# Interface mutations in a minibinder against a 2'-5' RNA ligase family protein

An isoleucine on a loop of the target, a 2'-5' RNA ligase family protein from Micrococcales, was the most distinctive residue of the site: side chains from both the helices and the strands of a 68-residue minibinder gathered around it. All structures and binding outcomes described here come from computation, not from experiment.

Target sequence: MGASESPLSRAVSVSPTILPGKSYLSLILEVPDDVQDAVMNWRRQHGAAEGYPPHITVFISELGEKPYVEANRFLREMRSELRGRGPAEIALSGTGTFRPISDVVYLALARGSDFLNHLHEQCRRIRNSASPFMFHPHMTIVQNERRQLLEAAFRAFDAFEAHFTVHRACAFLSDEEGWTHLGNISFD

Starting binder sequence: MTKIIDLTGLGPEEIVERIAEIVKETEWSPDLRVYVKQVTENGEVILMKVEPGMTKESLRVYFIEYFQ

Modelled complex:
């Protein structure tokens, strides 16, 4: 079977409005193809933006004048930190929303929040977080859509469940042009 | 000292304005921590740390135009 492709081959340009000249380091966890397909098929059926495939964001940091130098240093340090950590179990179950704060509907973590919180804090010891929010691990289903579509997603995925094992985190540079894969951090 | 300011129910534009006011009006010191608390429509509690260097523009990136 055509296996799910690497994060590099599946990268899709996402066009958030960013201050000109700004770039960000994004660290994410991948989700299995069946989870990705369920969300992507729903988005297509309802005319929602397809964007980057569903994922779980771990950490976002603003990059400075030498973004690839800074990003490579981060990857090197995190690889050293995570060597031998071992894989982690994730369970997604139940929907939530960040409304009215943000027009996002997401799948919540039933298992894996402690792992994600720990991983996030490991990143913060190396770099400042770009986000002012306390970390709230989730997997976005849809965002920045009309309220009716957000409510439809909330209902459609309310009973959705998935359980899987993650073996690595994936790093991306995001800027005005989209997402560029920088490398992966194995937990092995 | 920690201050927690509840902005539950406000949309992103109102939140940006209110946080900018908080930043401007706060007597900052090294031991002061300021947070904004918001409860989402499905009951989730979200906390945001407020920093003295925040501007309306930087806040808009997160509240109006960005993923979380």
């Amino acid at each position: 079977m055509g296996a799910s492709e690497s994060p590099l081959s599946r990268a899709v340009s996402v066009s958030p409005t960013i201050l000109p000249g700004k770039s960000y380091l994004s660290l994410i966890l991948e989700v299995p193809d069946d989870v990705q397909d369920a969300v992507m098929n729903w988005r297509r059926q309802h005319g929602a933006a397809e964007g980057y495939p569903p994922h779980i964001t771990v950490f976002i940091s603003e990059l400075g004048e030498k973004p690839y130098v800074e990003a490579n240093r981060f990857l090197r340090e995190m690889r050293s930190e995570l060597r031998g950590r071992g894989p982690a179990e994730i369970a997604l179950s139940g929907t939530g929303t960040f409304r009215p704060i943000s027009d996002v509907v997401y799948l919540a973590l039933a298992r894996g929040s402690d792992f994600l919180n720990h991983l996030h804090e490991q990143c913060r010891r190396i770099r400042n977080s770009a986000s002012p929010f306390m970390f709230h691990p989730h997997m976005t289903i849809v965002q920045n859509e009309r309220r009716q579509l957000l409510e439809a997603a909330f209902r459609a995925f309310d009973a959705f469940e998935a359980h899987f094992t993650v073996h690595r985190a994936c790093a991306f540079l995001s800027d005005e042009e989209g997402w560029t894969h920088l490398g992966n951090i194995s937990f092995d | 000292m920690t201050k927690i300011i509840d902005l539950t129910g406000l949309g992103p534009e109102e939140i940006v304005e209110r946080i900018a006011e908080i930043v401007k009006e706060t007597e900052w010191s090294p031991d002061l921590r300021v947070y904004v608390k918001q409860v989402t429509e499905n009951g989730e509690v979200i906390l945001m740390k407020v920093e003295p260097g925040m501007t309306k523009e930087s806040l808009r990136v997160y509240f109006i135009e960005y993923f979380q």

In the starting model, this residue, Ile101, formed a nonpolar surface with target Phe98 and Phe133. The binder's third strand made backbone hydrogen bonds to target Pro132 and Met134, and the preceding loop lay along target Gly96 to Arg99. Each variant was made from, and compared with, the best design up to that point, called the parent sequence.

## I46L, L47V and Y66H

Together, I46L, L47V and Y66H left the modelled interaction about as strong as before and were not kept. In the binder's third strand, Leu46 retained the isoleucine's contacts with target Ile101 and His136 but lost Phe98 and Phe133, while Val47 lost the backbone hydrogen bond to target Met134. In the second helix, where tyrosine had made no stable contact, His66 hydrogen-bonded to target Ser131 and met Phe133 and Phe135. The binder also shifted, and gains may have offset losses.

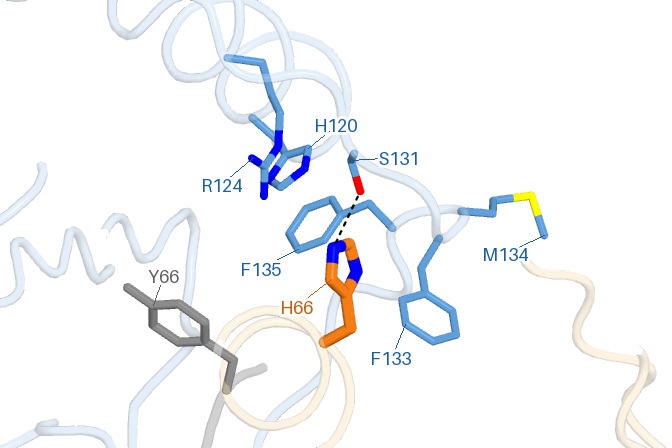
Y66H near target Ser131, Phe133 and Phe135, with the old binder laid onto the new pose, the old side chain gray, the new one orange and target residues blue. Each close-up shows one of several predicted models, with close polar atoms joined by dashes; the text follows the consensus of the predictions, so the two can differ.

## L10W, L47Y and Q68V

The variant carrying L10W, L47Y and Q68V made no appreciable difference to the modelled interaction, so the parent sequence stood. Binder Trp10, like the leucine it replaced, only grazed the target from a loop. Binder Tyr47 preserved both the packing and the backbone hydrogen bond with target Met134. At the binder's C-terminus, where glutamine had brushed target His138, Val68 made a backbone hydrogen bond to that residue and rested against Gln143, without a net benefit.

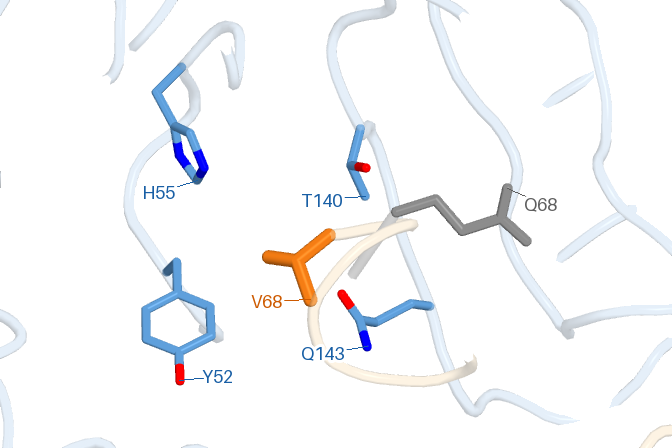
Q68V near target Thr140 and Gln143, with the old binder laid onto the new pose.

## N42S

N42S made the modelled interaction stronger and was carried forward. In the loop between the binder's second and third strands, both asparagine and serine hydrogen-bonded to the backbone of target Thr97 and lay against Gly96 and Phe154. Serine lost only the packing against Thr97. The shorter side chain may have supplied the same bond with less crowding.

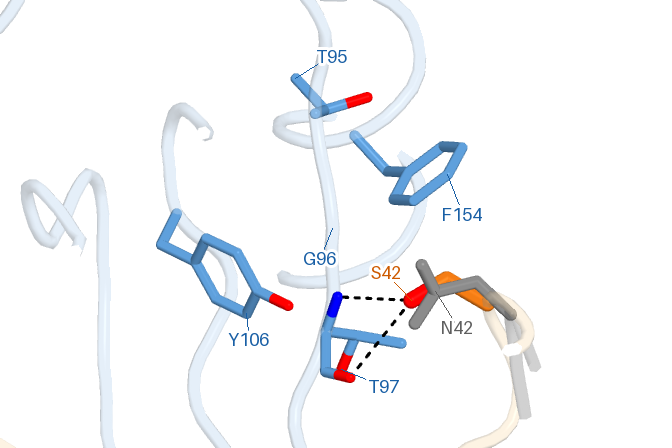
N42S beside target Gly96, Thr97 and Phe154.

## Y62M, F63V and F67I

With Y62M, F63V and F67I, the modelled interaction became much weaker, and the variant was discarded. In the parent sequence, Tyr62 of the second helix had covered target Ala130 to Phe133. Binder Phe63 and Phe67 had both contacted target Ile101 and Phe133, with Phe67 also reaching Phe98 and Ser102. The variant could not be placed reliably on the target. Removing three aromatic rings probably cost too much nonpolar packing, although the effect could not be assigned to one mutation.

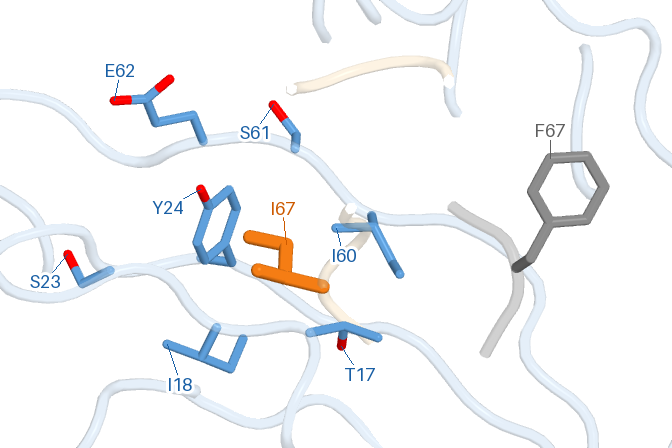
F67I with target Ile18, Tyr24 and Ile60, the variant laid onto the earlier design's pose.

## E41Q, E44M and F63L

Combining E41Q, E44M and F63L greatly weakened the modelled interaction, and none was retained. Binder Glu41 had formed salt bridges from its loop to target Arg99 and Arg147, and binder Glu44, in the third strand, had hydrogen-bonded to target His136. Glutamine lacks the charge, methionine is a poor hydrogen-bond partner, and leucine at 63 offers less surface to target Ile101 and Phe133. Any of these could have contributed, but there was no dependable model of the new contacts.

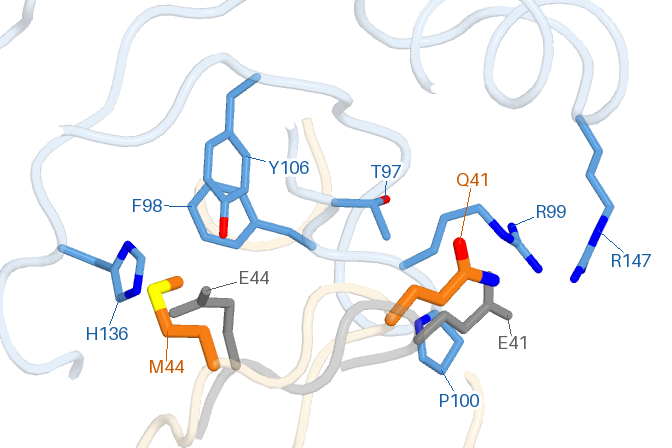
E41Q and E44M near target Arg99, His136 and Arg147, the variant laid onto the earlier design's pose.

## P12Q

A stronger modelled interaction followed P12Q, which entered the parent sequence. Proline in the binder's first helix had rested on target Ile101, whereas glutamine only skimmed Pro100 and Ile101, so the local contacts did not explain the gain. The effect may have been indirect, since binder Val61, Ile64 and Glu65 in the second helix gained contacts with target Glu62, Tyr24 and Ser61, respectively.

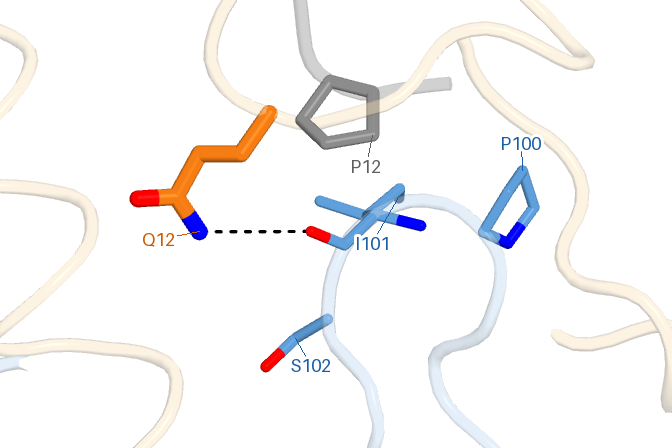
P12Q beside target Pro100, Ile101 and Ser102.

## S42A

S42A left the modelled interaction much weaker, and serine was kept. Alanine lacks the hydroxyl through which binder Ser42 had bonded to the backbone of target Thr97, and the variant had no well-defined placement. So large an effect from removing one oxygen suggested that this hydrogen bond anchored the loop and that small size alone was insufficient.

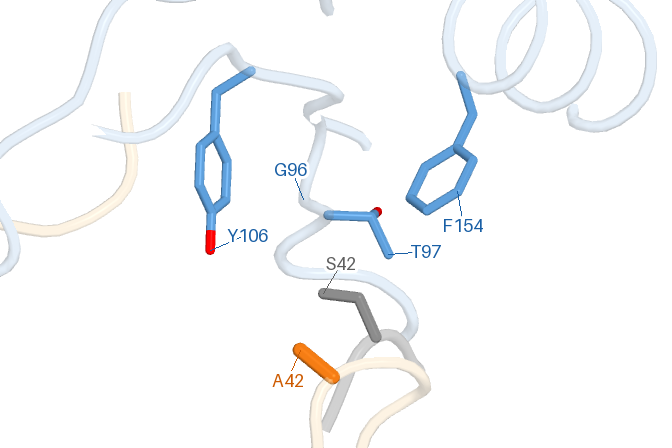
S42A beside target Gly96, Thr97 and Phe154.

## F67V

After F67V, the modelled interaction was essentially unchanged, and the mutation was not adopted. Near the binder's C-terminus, valine kept contact with target Ser102 but did not reach Phe98, Ile101 or Phe133 as the ring had. Binder Tyr66 exchanged its contacts with target Met134 for packing against Phe98 and His136, which may have compensated.

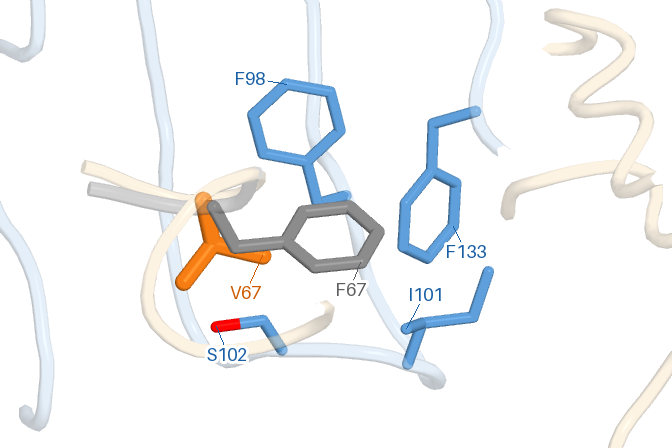
F67V near target Phe98, Ile101, Ser102 and Phe133.

## T40W

T40W weakened the modelled interaction sharply and was rejected. Threonine in the binder's second strand had hydrogen-bonded to the backbone of target Thr97 while touching Phe98. Tryptophan contacted target Phe98, Ile101 and His136 but lost that bond. Binder Gln38 and Ile46 also lost contact with target Ile101, and Ile46 with Phe98, suggesting that the bulky ring gained its contacts at its neighbours' expense.

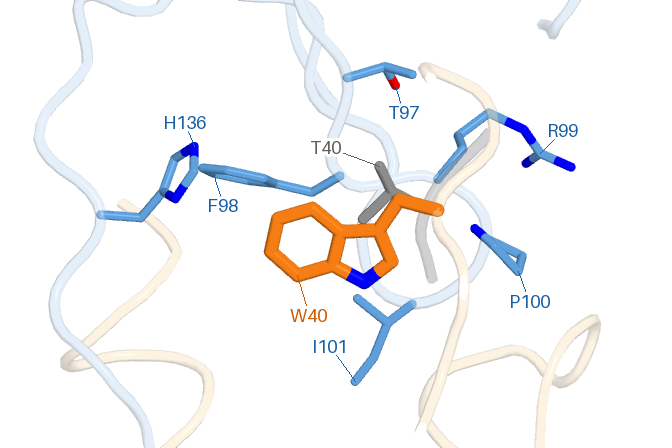
T40W among target Thr97, Phe98, Ile101 and His136.

## Q12D, S42E and L47D

The modelled interaction was far weaker with Q12D, S42E and L47D, leaving the parent sequence in place. Binder Gln12 and Leu47 had made only glancing contacts, near target Ile101 and Phe133 respectively, while binder Ser42 had bonded to the backbone of target Thr97. No reliable arrangement emerged for the variant. Loss of the serine hydroxyl and the placement of carboxylates beside nonpolar surfaces were both plausible causes, but could not be separated.

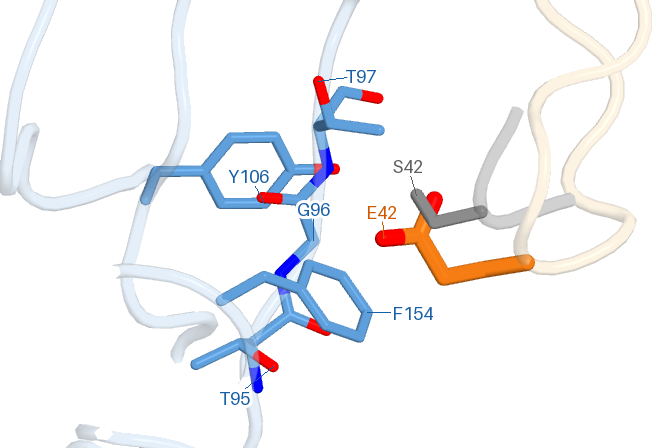
S42E near target Gly96, Thr97 and Phe154, the variant laid onto the earlier design's pose.

## M48R

M48R produced a much weaker modelled interaction and was dropped. Methionine in the binder's third strand had lain against target Phe133. Arginine touched both Pro132 and Phe133, but its charge was probably poorly accommodated on this nonpolar patch. The binder's second helix also lost contacts with target Leu19, Glu62 and Ser131, whereas binder Val45 gained a backbone hydrogen bond to target His136.

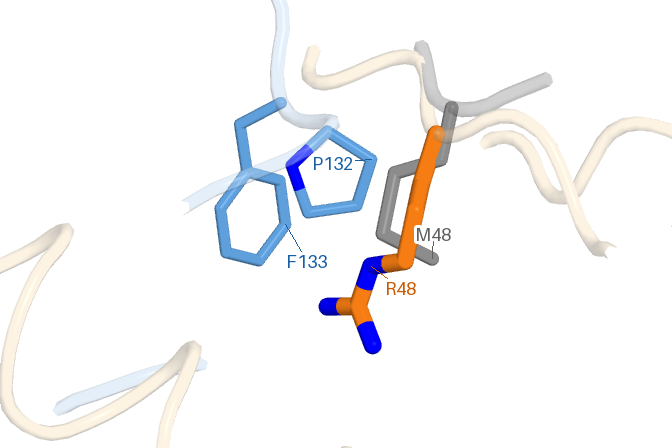
M48R beside target Pro132 and Phe133.

## Y62V

Y62V had little effect on the strength of the modelled interaction, and tyrosine remained. In the parent sequence, Tyr62 had spanned target Ala130, Ser131 and Pro132, whereas valine met Pro132 and Phe133. Binder Glu65 lost its contact with target Tyr24. A smaller nonpolar side chain therefore appeared sufficient at this helix position.

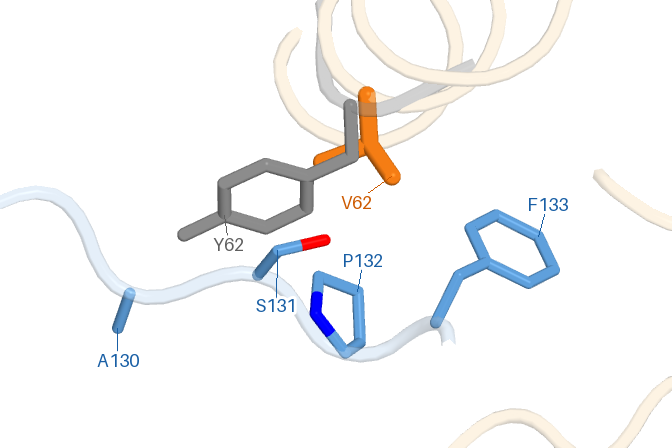
Y62V beside target Ala130, Ser131, Pro132 and Phe133.

## F67D

On introducing F67D, the modelled interaction grew much weaker, so phenylalanine was retained. Aspartate hydrogen-bonded to target Ser102 but gave up the packing against Phe98, Ile101 and Phe133, and contacts along the binder's second helix rearranged. Because valine had lost the same packing without penalty, the likelier cause was a negative charge next to the nonpolar surface.

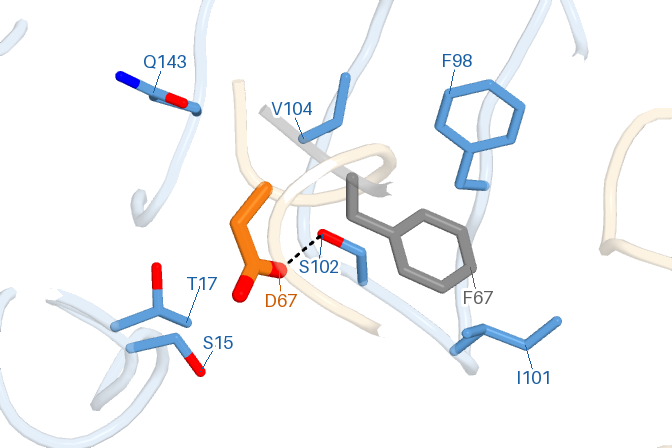
F67D near target Phe98, Ile101 and Ser102.

## Q38M

Q38M strengthened the modelled interaction and became part of the parent sequence. Both side chains reached target Ile101 from the binder's second strand, but methionine presumably suited the isoleucine better than a polar amide did. Binder Gln12 also gained a hydrogen bond between its own backbone and that of target Ile101.

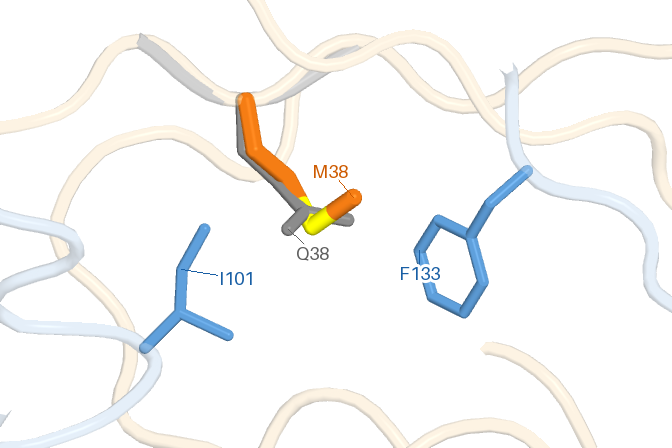
Q38M beside target Ile101 and Phe133.

## V61E

With V61E, the modelled interaction was far weaker, and the variant was set aside. Valine in the binder's second helix had rested against target Glu62. Glutamate formed a salt bridge with target Lys22 and touched Leu19, but also brought its charge close to that of Glu62. The binder shifted, losing the backbone bond to target Ile101 and helix contacts with Tyr24 and Ser61. Repulsion and these losses probably outweighed the new salt bridge.

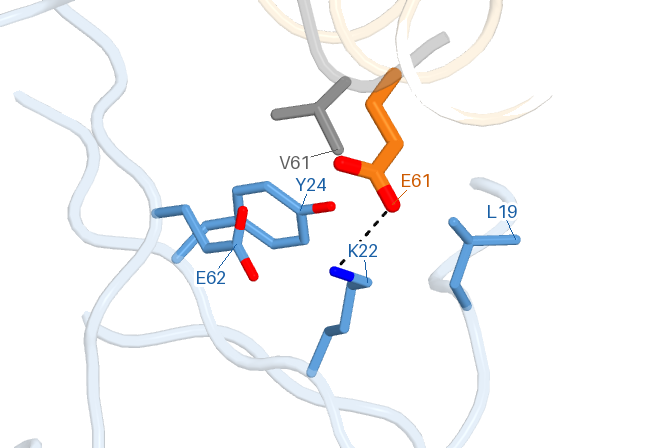
V61E among target Leu19, Lys22, Tyr24 and Glu62.

## Q68N

The modelled interaction held about level with Q68N, which was not carried forward. The binder's terminal glutamine had touched and hydrogen-bonded to target Thr17. Asparagine kept a bond to Thr17, added one to target Gln143 and made a backbone bond to target Thr57. Such bonds may add little at a chain end, which is often mobile and exposed to water.

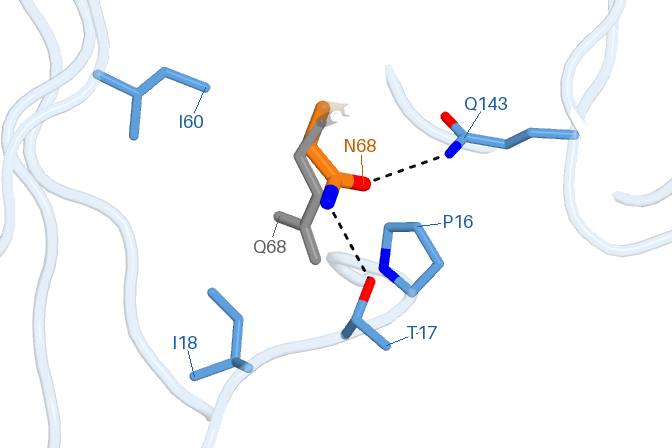
Q68N near target Thr17, Ile60 and Gln143.

## V16I, I64F and Y66N

V16I, I64F and Y66N together gave a stronger modelled interaction, and all three were kept. Binder position 16 had no persistent target contact before or after. In the second helix, Phe64 contacted target Ile18 and Tyr24, where isoleucine had met Leu19 and Tyr24. Binder Asn66 stayed against target Phe133 and hydrogen-bonded to Ser131, giving up the tyrosine's contacts with Met134 and Phe135.

Elsewhere, binder Gln12 now bonded to the backbone of target Ile101 through its side chain. Binder Ile46 gained packing against target His136 and binder Phe67 a backbone bond to target Ser102, while binder Tyr62 left target Ala130 and Ser131. No single mutation could be credited.

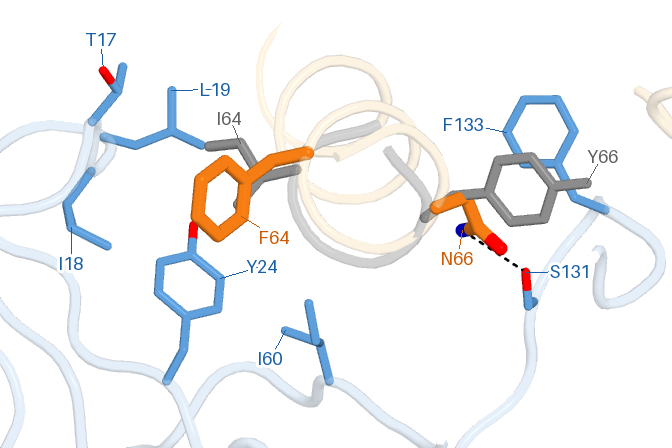
Y66N and I64F with target Ile18, Tyr24, Ser131 and Phe133.

## The resulting design and the preferences of the site

The best design carried P12Q, V16I, Q38M, N42S, I64F and Y66N. Its interface was predicted with confidence, and its modelled interaction was much stronger than that of the starting binder.

Final binder sequence: MTKIIDLTGLGQEEIIERIAEIVKETEWSPDLRVYVKMVTESGEVILMKVEPGMTKESLRVYFFENFQ

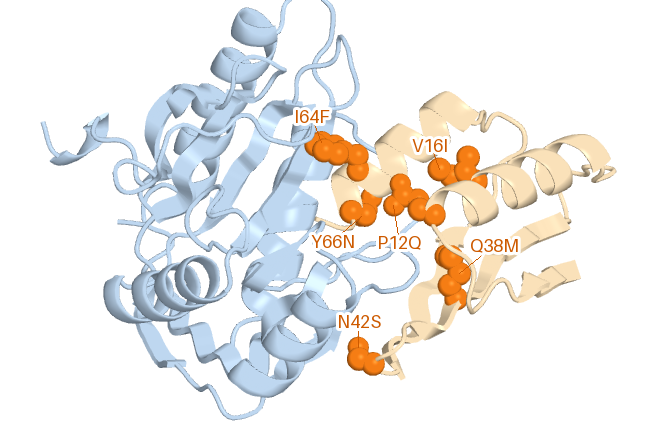
The whole final complex, with the target pale blue, the binder pale orange and side chains that differ from the start as orange spheres.

The predictions favored nonpolar cover for target Ile101 and Phe133, supplied by binder Ile15, Met38, Ile46, Met48, Phe63 and Phe67. Beside this patch, they favored small hydroxyl-bearing residues, Thr40 and Ser42, bonded to the backbone of target Thr97. The best design also retained the salt bridges from binder Glu41 to target Arg99 and Arg147, and the backbone bond from binder Lys49 to target Pro132, although neither was tested alone. Glutamine was preferred to proline at binder position 12, while an aromatic residue at 64 and an amide at 66 were favored as part of a combination.

Valine was tolerated singly at binder position 62 or 67, and extra hydrogen bonds at 68 brought no predicted gain. The predictions disfavored a bulky ring at 40, loss of the hydrogen bond at 42, positive charge at 48, negative charge at 61 or 67, and simultaneous removal of the aromatic rings at 62, 63 and 67.